# Designing a nanobody against a bacterial thioredoxin domain-containing protein

The target is a bacterial thioredoxin domain-containing protein, possibly just one domain of it: MEGNLDSDFALHVTQELDLEKLKSYGVPIIIDFGADSCIPCKEMAPVLKELNEELQGRAIVKFVDVWKYKKLAKGYPVNLIPTQIFIDAEGKPYQPQAPEAIQMNLYTLRETEEHVFTTHEGSLSKEQLLNILEEMGLA

The starting nanobody, numbered sequentially along its chain: QVQLVESGGGLVQAGGSLRLSCAASGFTGPIKNMAWYRQAPGKEREWVAAIYIPPGVEKYADSVKGRFTISRDNAKNTVYLQMNSLKPEDTAVYYCYVRARRKYWGQGTQVTVSA

The two are predicted to dock like this:
Amino acid sequence: MEGNLDSDFALHVTQELDLEKLKSYGVPIIIDFGADSCIPCKEMAPVLKELNEELQGRAIVKFVDVWKYKKLAKGYPVNLIPTQIFIDAEGKPYQPQAPEAIQMNLYTLRETEEHVFTTHEGSLSKEQLLNILEEMGLA
Amino acid sequence: QVQLVESGGGLVQAGGSLRLSCAASGFTGPIKNMAWYRQAPGKEREWVAAIYIPPGVEKYADSVKGRFTISRDNAKNTVYLQMNSLKPEDTAVYYCYVRARRKYWGQGTQVTVSA
Repeated sequence: MEGNLDSDFALHVTQELDLEKLKSYGVPIIIDFGADSCIPCKEMAPVLKELNEELQGRAIVKFVDVWKYKKLAKGYPVNLIPTQIFIDAEGKPYQPQAPEAIQMNLYTLRETEEHVFTTHEGSLSKEQLLNILEEMGLA
Repeated sequence: QVQLVESGGGLVQAGGSLRLSCAASGFTGPIKNMAWYRQAPGKEREWVAAIYIPPGVEKYADSVKGRFTISRDNAKNTVYLQMNSLKPEDTAVYYCYVRARRKYWGQGTQVTVSA
């Protein structure tokens, strides 16, 4: 039970996903919802591990296995796996500077038009994720 | 007006110690984290250490673990970097970084470690 359960910066999420606490750190956040047996998720796994290790202290990179921990995806717009959710260093949903470069889904509330989530479906390369992190305020 | 005032850099022999300070003032909202970065000649700026204000968590780059300690004075919004067992490879300009709503950088203080 060592490591991932006791650290807000650990890659694997198994018990709770307290997004407001994570936002309080003032660093960009990526949460990947996927599964071990999903082929594009397997392509993402080494990239997420590398980023989490290399960016310790500068970003929060999380992986949630939604087949093992279905409740952790509740409240997030996860329609396909893998799905990444992007939150900038201010705790706001990521606003892409070049929206045509990577197809993102921007979710707003119907009543207020408040932007609440930015997601991507499918795999992303390490280079793509680093560019997104820079736009999200990676120091 | 936000100000970051760095001090404590200088010349030291290998194996020696230095303590850097960064006094942060003029913030109207909460500071989320404070950090030190460094940039050696011809290299990219690299992260050294950070302290996250609400929980008090400290994180360190692998190259400095066990030798450097980040700390802060809660009353003064001052962050420190205690650098022990210094090596020539630690020679760099050290930058204070503060994250609030926006990113703020200090002007840098030179640390030079001679063999």

All structures and binding outcomes here are computed; none is measured.

## P55R/Y97P

P55R/Y97P is predicted to be a large regression from the starting design, our incumbent. Originally, binder P55 in CDR2 rests on target Y25, and Y97 in CDR3 rests on target A139. The mutant cannot be placed reliably, so its contacts are unknown. Proline removes an aromatic ring and a backbone NH, while arginine may bring unwelcome charge near target K21.

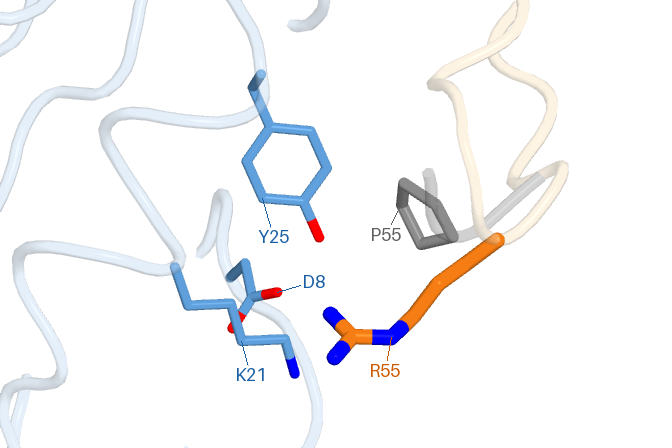
P55R overlaid on the incumbent's pose near target D8, K21 and Y25, with the old side chain gray, the new one orange and target residues blue. Dashes in these pictures mark polar contacts in a single prediction; the text counts only contacts that most of the models share.

## K32T/N33M

K32T/N33M signals a possible large loss of affinity in the model. In the incumbent's CDR1, K32 lies against target G26 and N33 hydrogen-bonds to the backbone of target Y25 and G26. No dependable pose emerges. Threonine has less reach than lysine, and methionine cannot reproduce the amide's hydrogen bonds, so either could matter.

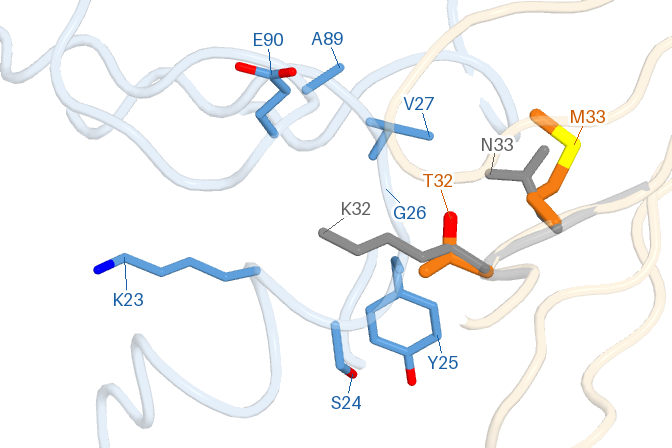
K32T/N33M on the incumbent's pose, near target K23 through V27, A89 and E90.

## Y52E/R99T

Taken as a pair, Y52E/R99T appears to strongly disfavor predicted binding. Binder Y52 normally contacts target F9, Y25 and G57 and hydrogen-bonds to the G57 backbone, while R99 reaches target G26 and A89. The mutant's position is uncertain, but a carboxylate seems a poor substitute for a ring beside two aromatics, and threonine is much shorter than arginine.

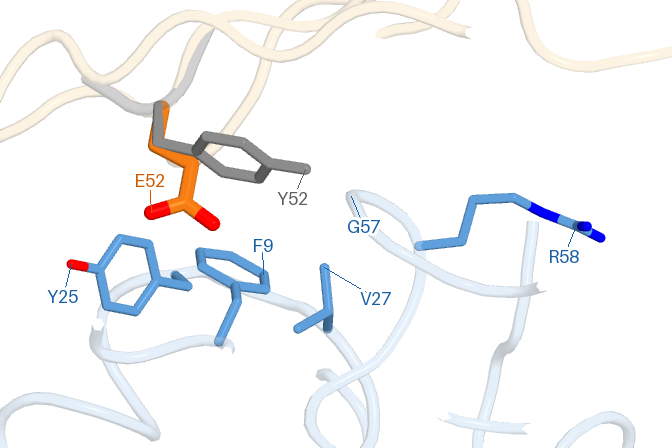
Y52E on the incumbent's pose, with target F9, Y25, V27, G57 and R58.

## K32T/Y97V

Following K32T/Y97V, the modelled complex is much less stable. Short, branched side chains replace the binder residues that meet target G26 and A139. They may fail to span those gaps, though there is no trustworthy pose to check.

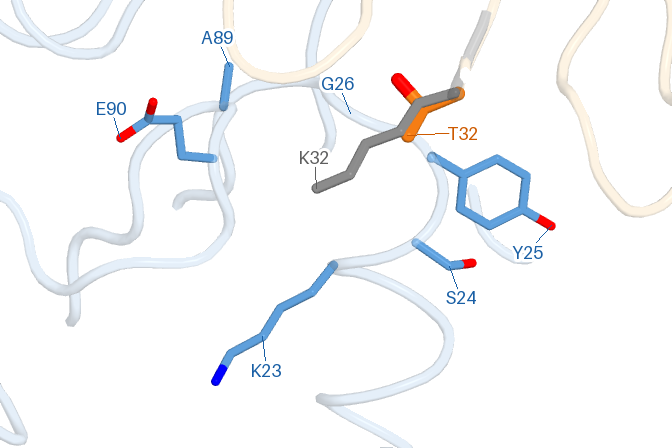
K32T on the incumbent's pose, near target K23 through G26, A89 and E90.

## G29S/E58A

G29S/E58A is predicted to outperform the incumbent. Neither position had a steady target contact. S29 in CDR1 still has none, and A58 in CDR2 only grazes target L5, but its binder neighbors V57 and K59 now settle against that leucine. Removing the glutamate may let CDR2 approach this hydrophobic spot, though the two changes are not separated. Both carry forward.

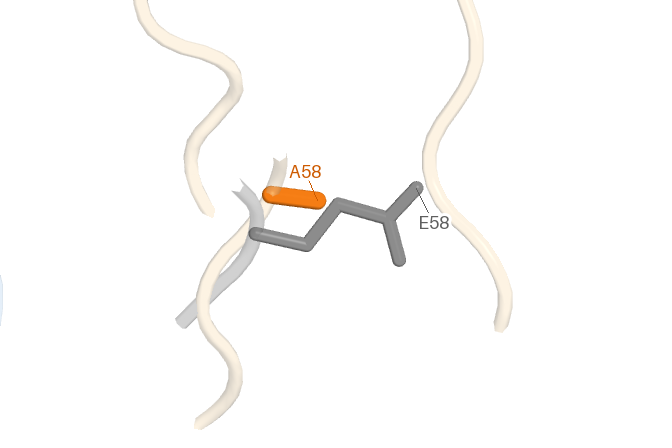
E58A, with no target residue close enough to draw.

## P54A/G56N

P54A/G56N is a large predicted improvement on the incumbent. Binder P54 only brushed target S24 and Y25, whereas A54 makes a backbone hydrogen bond to S24, plausibly because replacing proline frees an NH. Position 56 has no steady contact before or after.

Farther away, binder Y37 and R99 gain hydrogen bonds to the backbone of target A139 and G137, respectively, while K59 loses its contact with L5. I read this as a reshaped CDR2 reseating the whole binder. Both changes are kept.

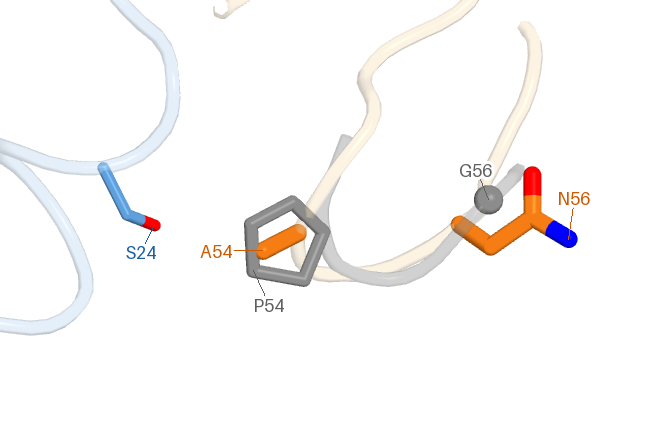
P54A/G56N beside target S24.

## P55V/Y97K

The prediction for P55V/Y97K points to a large affinity loss. Binder V55 still meets target Y25, and K97 still meets A139. However, the A54 hydrogen bond to target S24 disappears, as does the contact between binder K103 and A139. A flexible, charged lysine may support this corner less well than tyrosine, but this mutant alone cannot divide the blame.

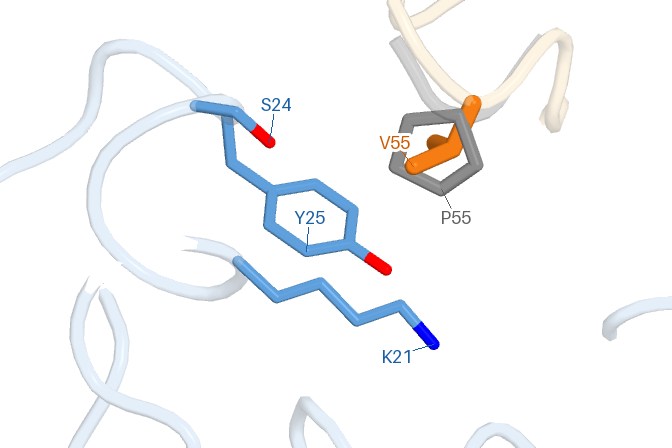
P55V with target K21, S24 and Y25.

## K32I/R101K

Together, K32I/R101K appears highly unfavorable for computed binding. In the incumbent, K32 touches target G26 and R101 in CDR3 forms a salt bridge with target E90. The model finds no convincing arrangement for the mutant. Lysine preserves the charge at 101 but not arginine's geometry, and isoleucine sacrifices both length and charge at 32.

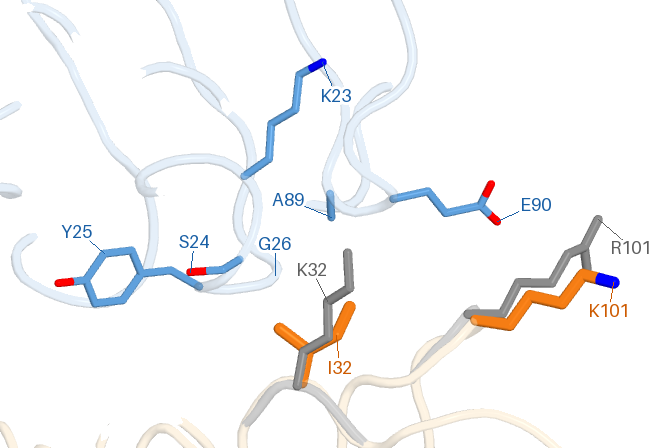
K32I/R101K on the incumbent's pose, near target K23 through G26, A89 and E90.

## P55V/K103R

With P55V/K103R, the predicted complex is about as stable as before. V55 keeps the contact with target Y25. R103 in CDR3 preserves lysine's contact with target G137 and its hydrogen bond to the L138 backbone, but no longer lies against A139. The A54 hydrogen bond is lost again.

Since valine at 55 is tolerated here, Y97K becomes the likelier cause of the earlier P55V/Y97K loss. The incumbent stays.

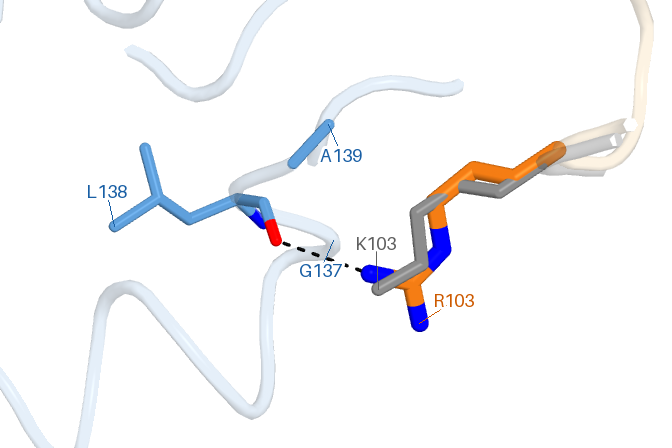
K103R with target G137, L138 and A139.

## Y52N/P55R

Y52N/P55R falls far below the incumbent in predicted binding. Both original binder residues lean on target Y25, and Y52 also touches F9 and bonds to the G57 backbone. The mutant has no reliable pose. Asparagine can hydrogen-bond, but probably cannot replace the ring's broad surface, and arginine again adds charge near target K21.

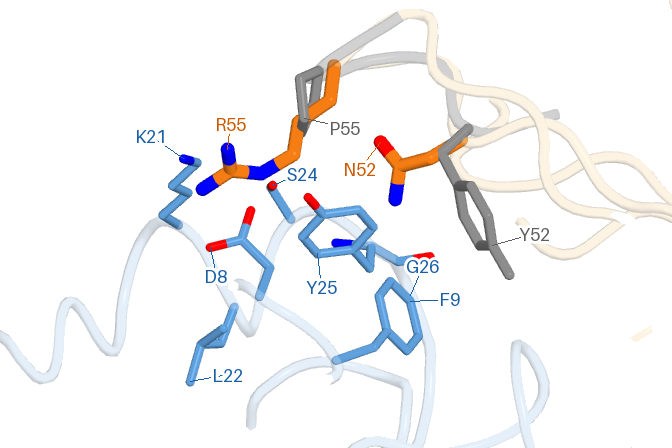
Y52N/P55R on the incumbent's pose, with target D8, F9, K21, L22 and S24 through G26.

## Y97V/R99T

Y97V/R99T is a large computed step backward. V97 loses steady contact with target A139. T99 keeps G26 but gives up A89 and the hydrogen bond to the G137 backbone. Elsewhere, binder Y37 loses its hydrogen bond to A139, W47 leaves target Q56, and K59 leaves F9. Shortening these two CDR3 side chains seems to loosen the interface well beyond their own sites.

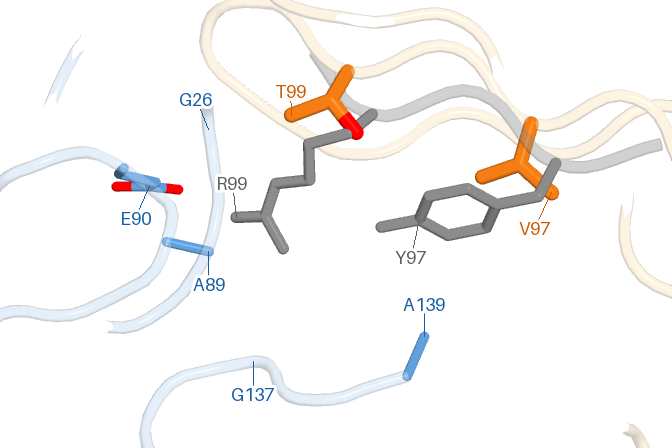
Y97V/R99T with target G26, A89, E90, G137 and A139.

## R101P/K103D

R101P/K103D raises a predicted risk of much weaker affinity. Proline cannot form the R101 salt bridge with target E90. Aspartate replaces a lysine that contacts target G137 and A139 and bonds to the L138 backbone. The mutant's placement is unresolved, but a negative charge plausibly suits these backbone oxygens poorly.

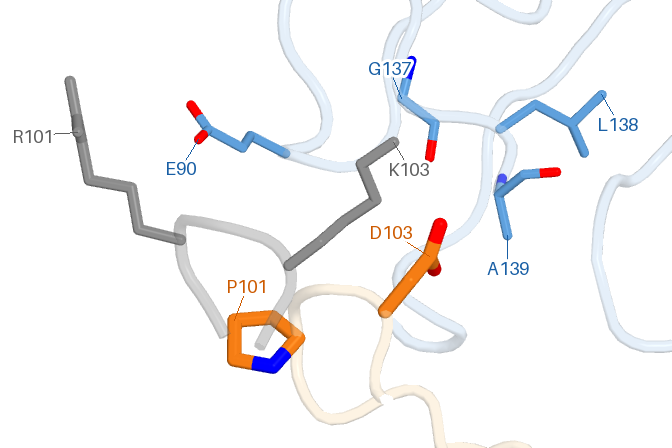
R101P/K103D with target E90, G137, L138 and A139.

## R99G/R101K

As a pair, R99G/R101K appears to count heavily against binding in the model. G99 holds none of arginine's contacts with target G26, A89 and G137. K101 only skims E90, without the salt bridge, and binder Y37 loses its hydrogen bond to A139. Keeping a positive charge at 101 is not enough in this combination.

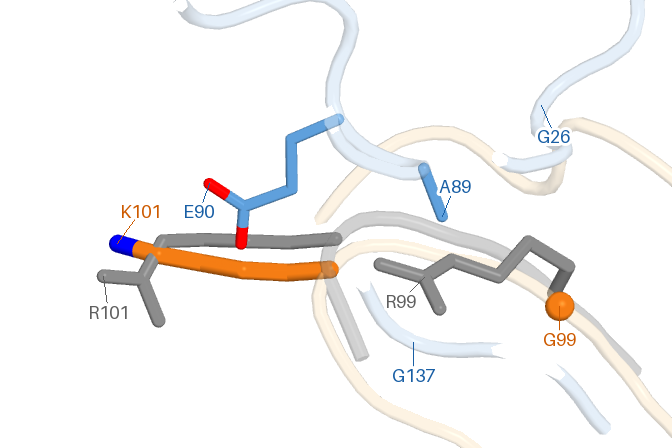
R99G/R101K with target G26, A89, E90 and G137.

## K32G/N33Q

After K32G/N33Q, the complex is expected to be far less stable. Glycine removes the side chain lying on target G26. Glutamine keeps the amide that N33 offers to the Y25 and G26 backbone, but sets it one carbon farther out. Spacing may matter here, although no firm pose is available to confirm it.

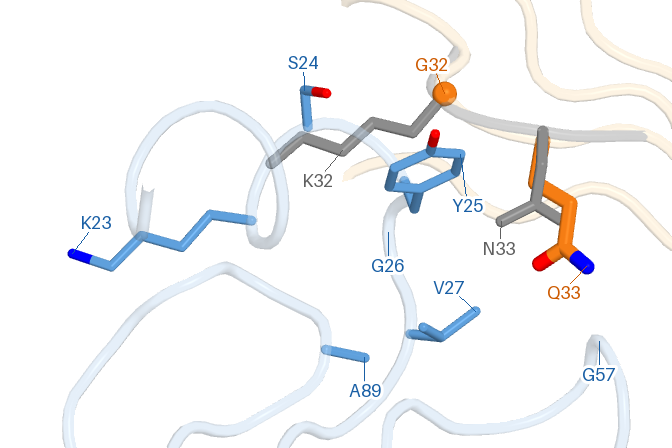
K32G/N33Q on the incumbent's pose, near target K23 through V27, G57 and A89.

## Y52N/K103M

Y52N/K103M is predicted to underperform the incumbent by a wide margin. It removes the binder's ring from target F9 and Y25, along with the lysine amine at the G137 to A139 stretch. Methionine has similar length but cannot donate a side-chain hydrogen bond. With the docking uncertain, either loss could be responsible.

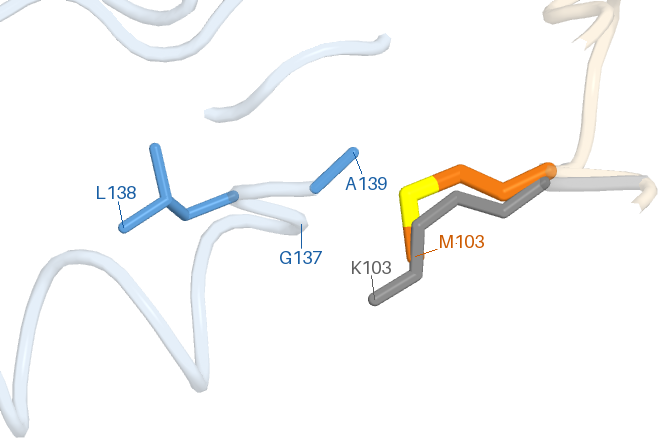
K103M on the incumbent's pose, with target G137, L138 and A139.

## N33H/Y97S

N33H/Y97S is a major predicted regression. H33 retains the hydrogen bond to the backbone of target Y25 but not G26, and S97 has no steady contact. Binder Y37 and K103 also lose their hydrogen bonds to target A139 and L138. This fits the idea that the Y97 ring helps seat the target's terminal segment, though histidine may contribute to the loss.

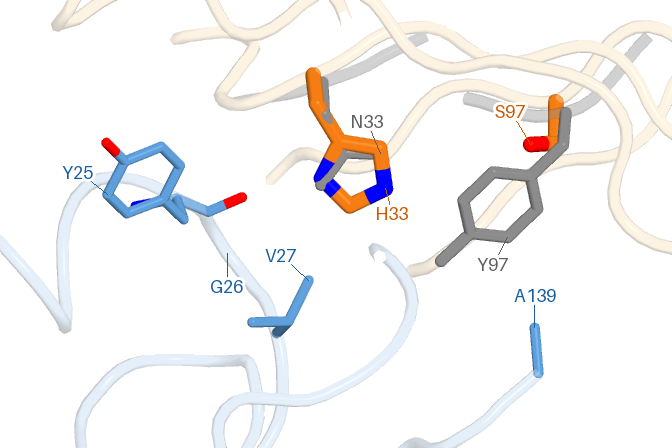
N33H/Y97S with target Y25, G26, V27 and A139.

## P55L/R102G

P55L/R102G signals a possible affinity gain in the model. L55 keeps the contact with target Y25 and extends to K21, probably meeting its aliphatic stem. In CDR3, R102 had no steady contact, and G102 just brushes target E90. Binder K59 gains a hydrogen bond to target Q56, while the A54 bond to S24 is lost. Leucine's extra reach is an appealing explanation, but glycine could also help by relaxing CDR3. Both changes are retained.

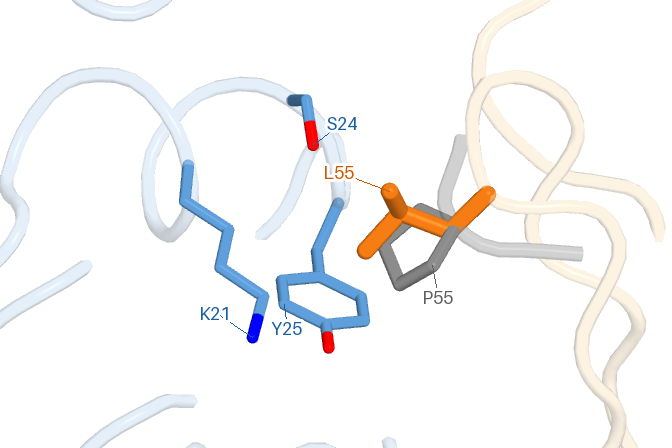
P55L with target K21, S24 and Y25.

## The best design

The best design carries G29S/P54A/P55L/G56N/E58A/R102G. It has a confidently modelled interface and is predicted to bind far better than the starting nanobody.

Its sequence: QVQLVESGGGLVQAGGSLRLSCAASGFTSPIKNMAWYRQAPGKEREWVAAIYIALNVAKYADSVKGRFTISRDNAKNTVYLQMNSLKPEDTAVYYCYVRARGKYWGQGTQVTVSA

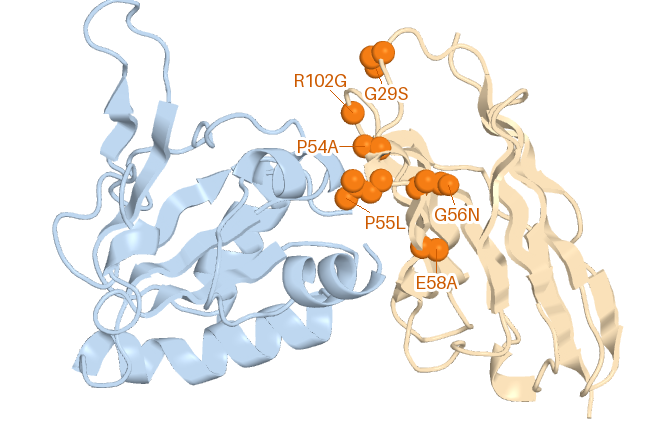
The final complex, with the target pale blue, the binder pale orange and side chains that differ from the start as orange spheres.

## What this target wants

The predictions favor hydrophobic contact around target L5, F9, K21 and Y25: an aromatic at binder 52, leucine at 55 (proline and valine are tolerated), and V57 and K59 against L5. Framework W47 covers target G57 and R58. The gains all include CDR2 changes, with alanine at 54 and 58, although the A54 hydrogen bond itself appears dispensable.

They also favor side chains that reach exposed target backbone. Binder N33 bonds to Y25 and G26, and K32 lies on G26 while bonding to the E90 backbone. At the target's terminal segment, R99, K103 and framework Y37 bond to G137, L138 and A139, respectively, with the Y97 ring against A139. Arginine also appears acceptable at 103. R101 is less clear: mutants replacing it fare badly, yet in the best design it lacks the E90 salt bridge and sits near the like charge of target K92.

The predictions argue against shortening 32 or 99, replacing N33, removing the rings at 52 or 97, and putting arginine at 55 or an acidic or nonpolar residue at 103. Every change comes paired with another, so these preferences for individual positions remain inferences.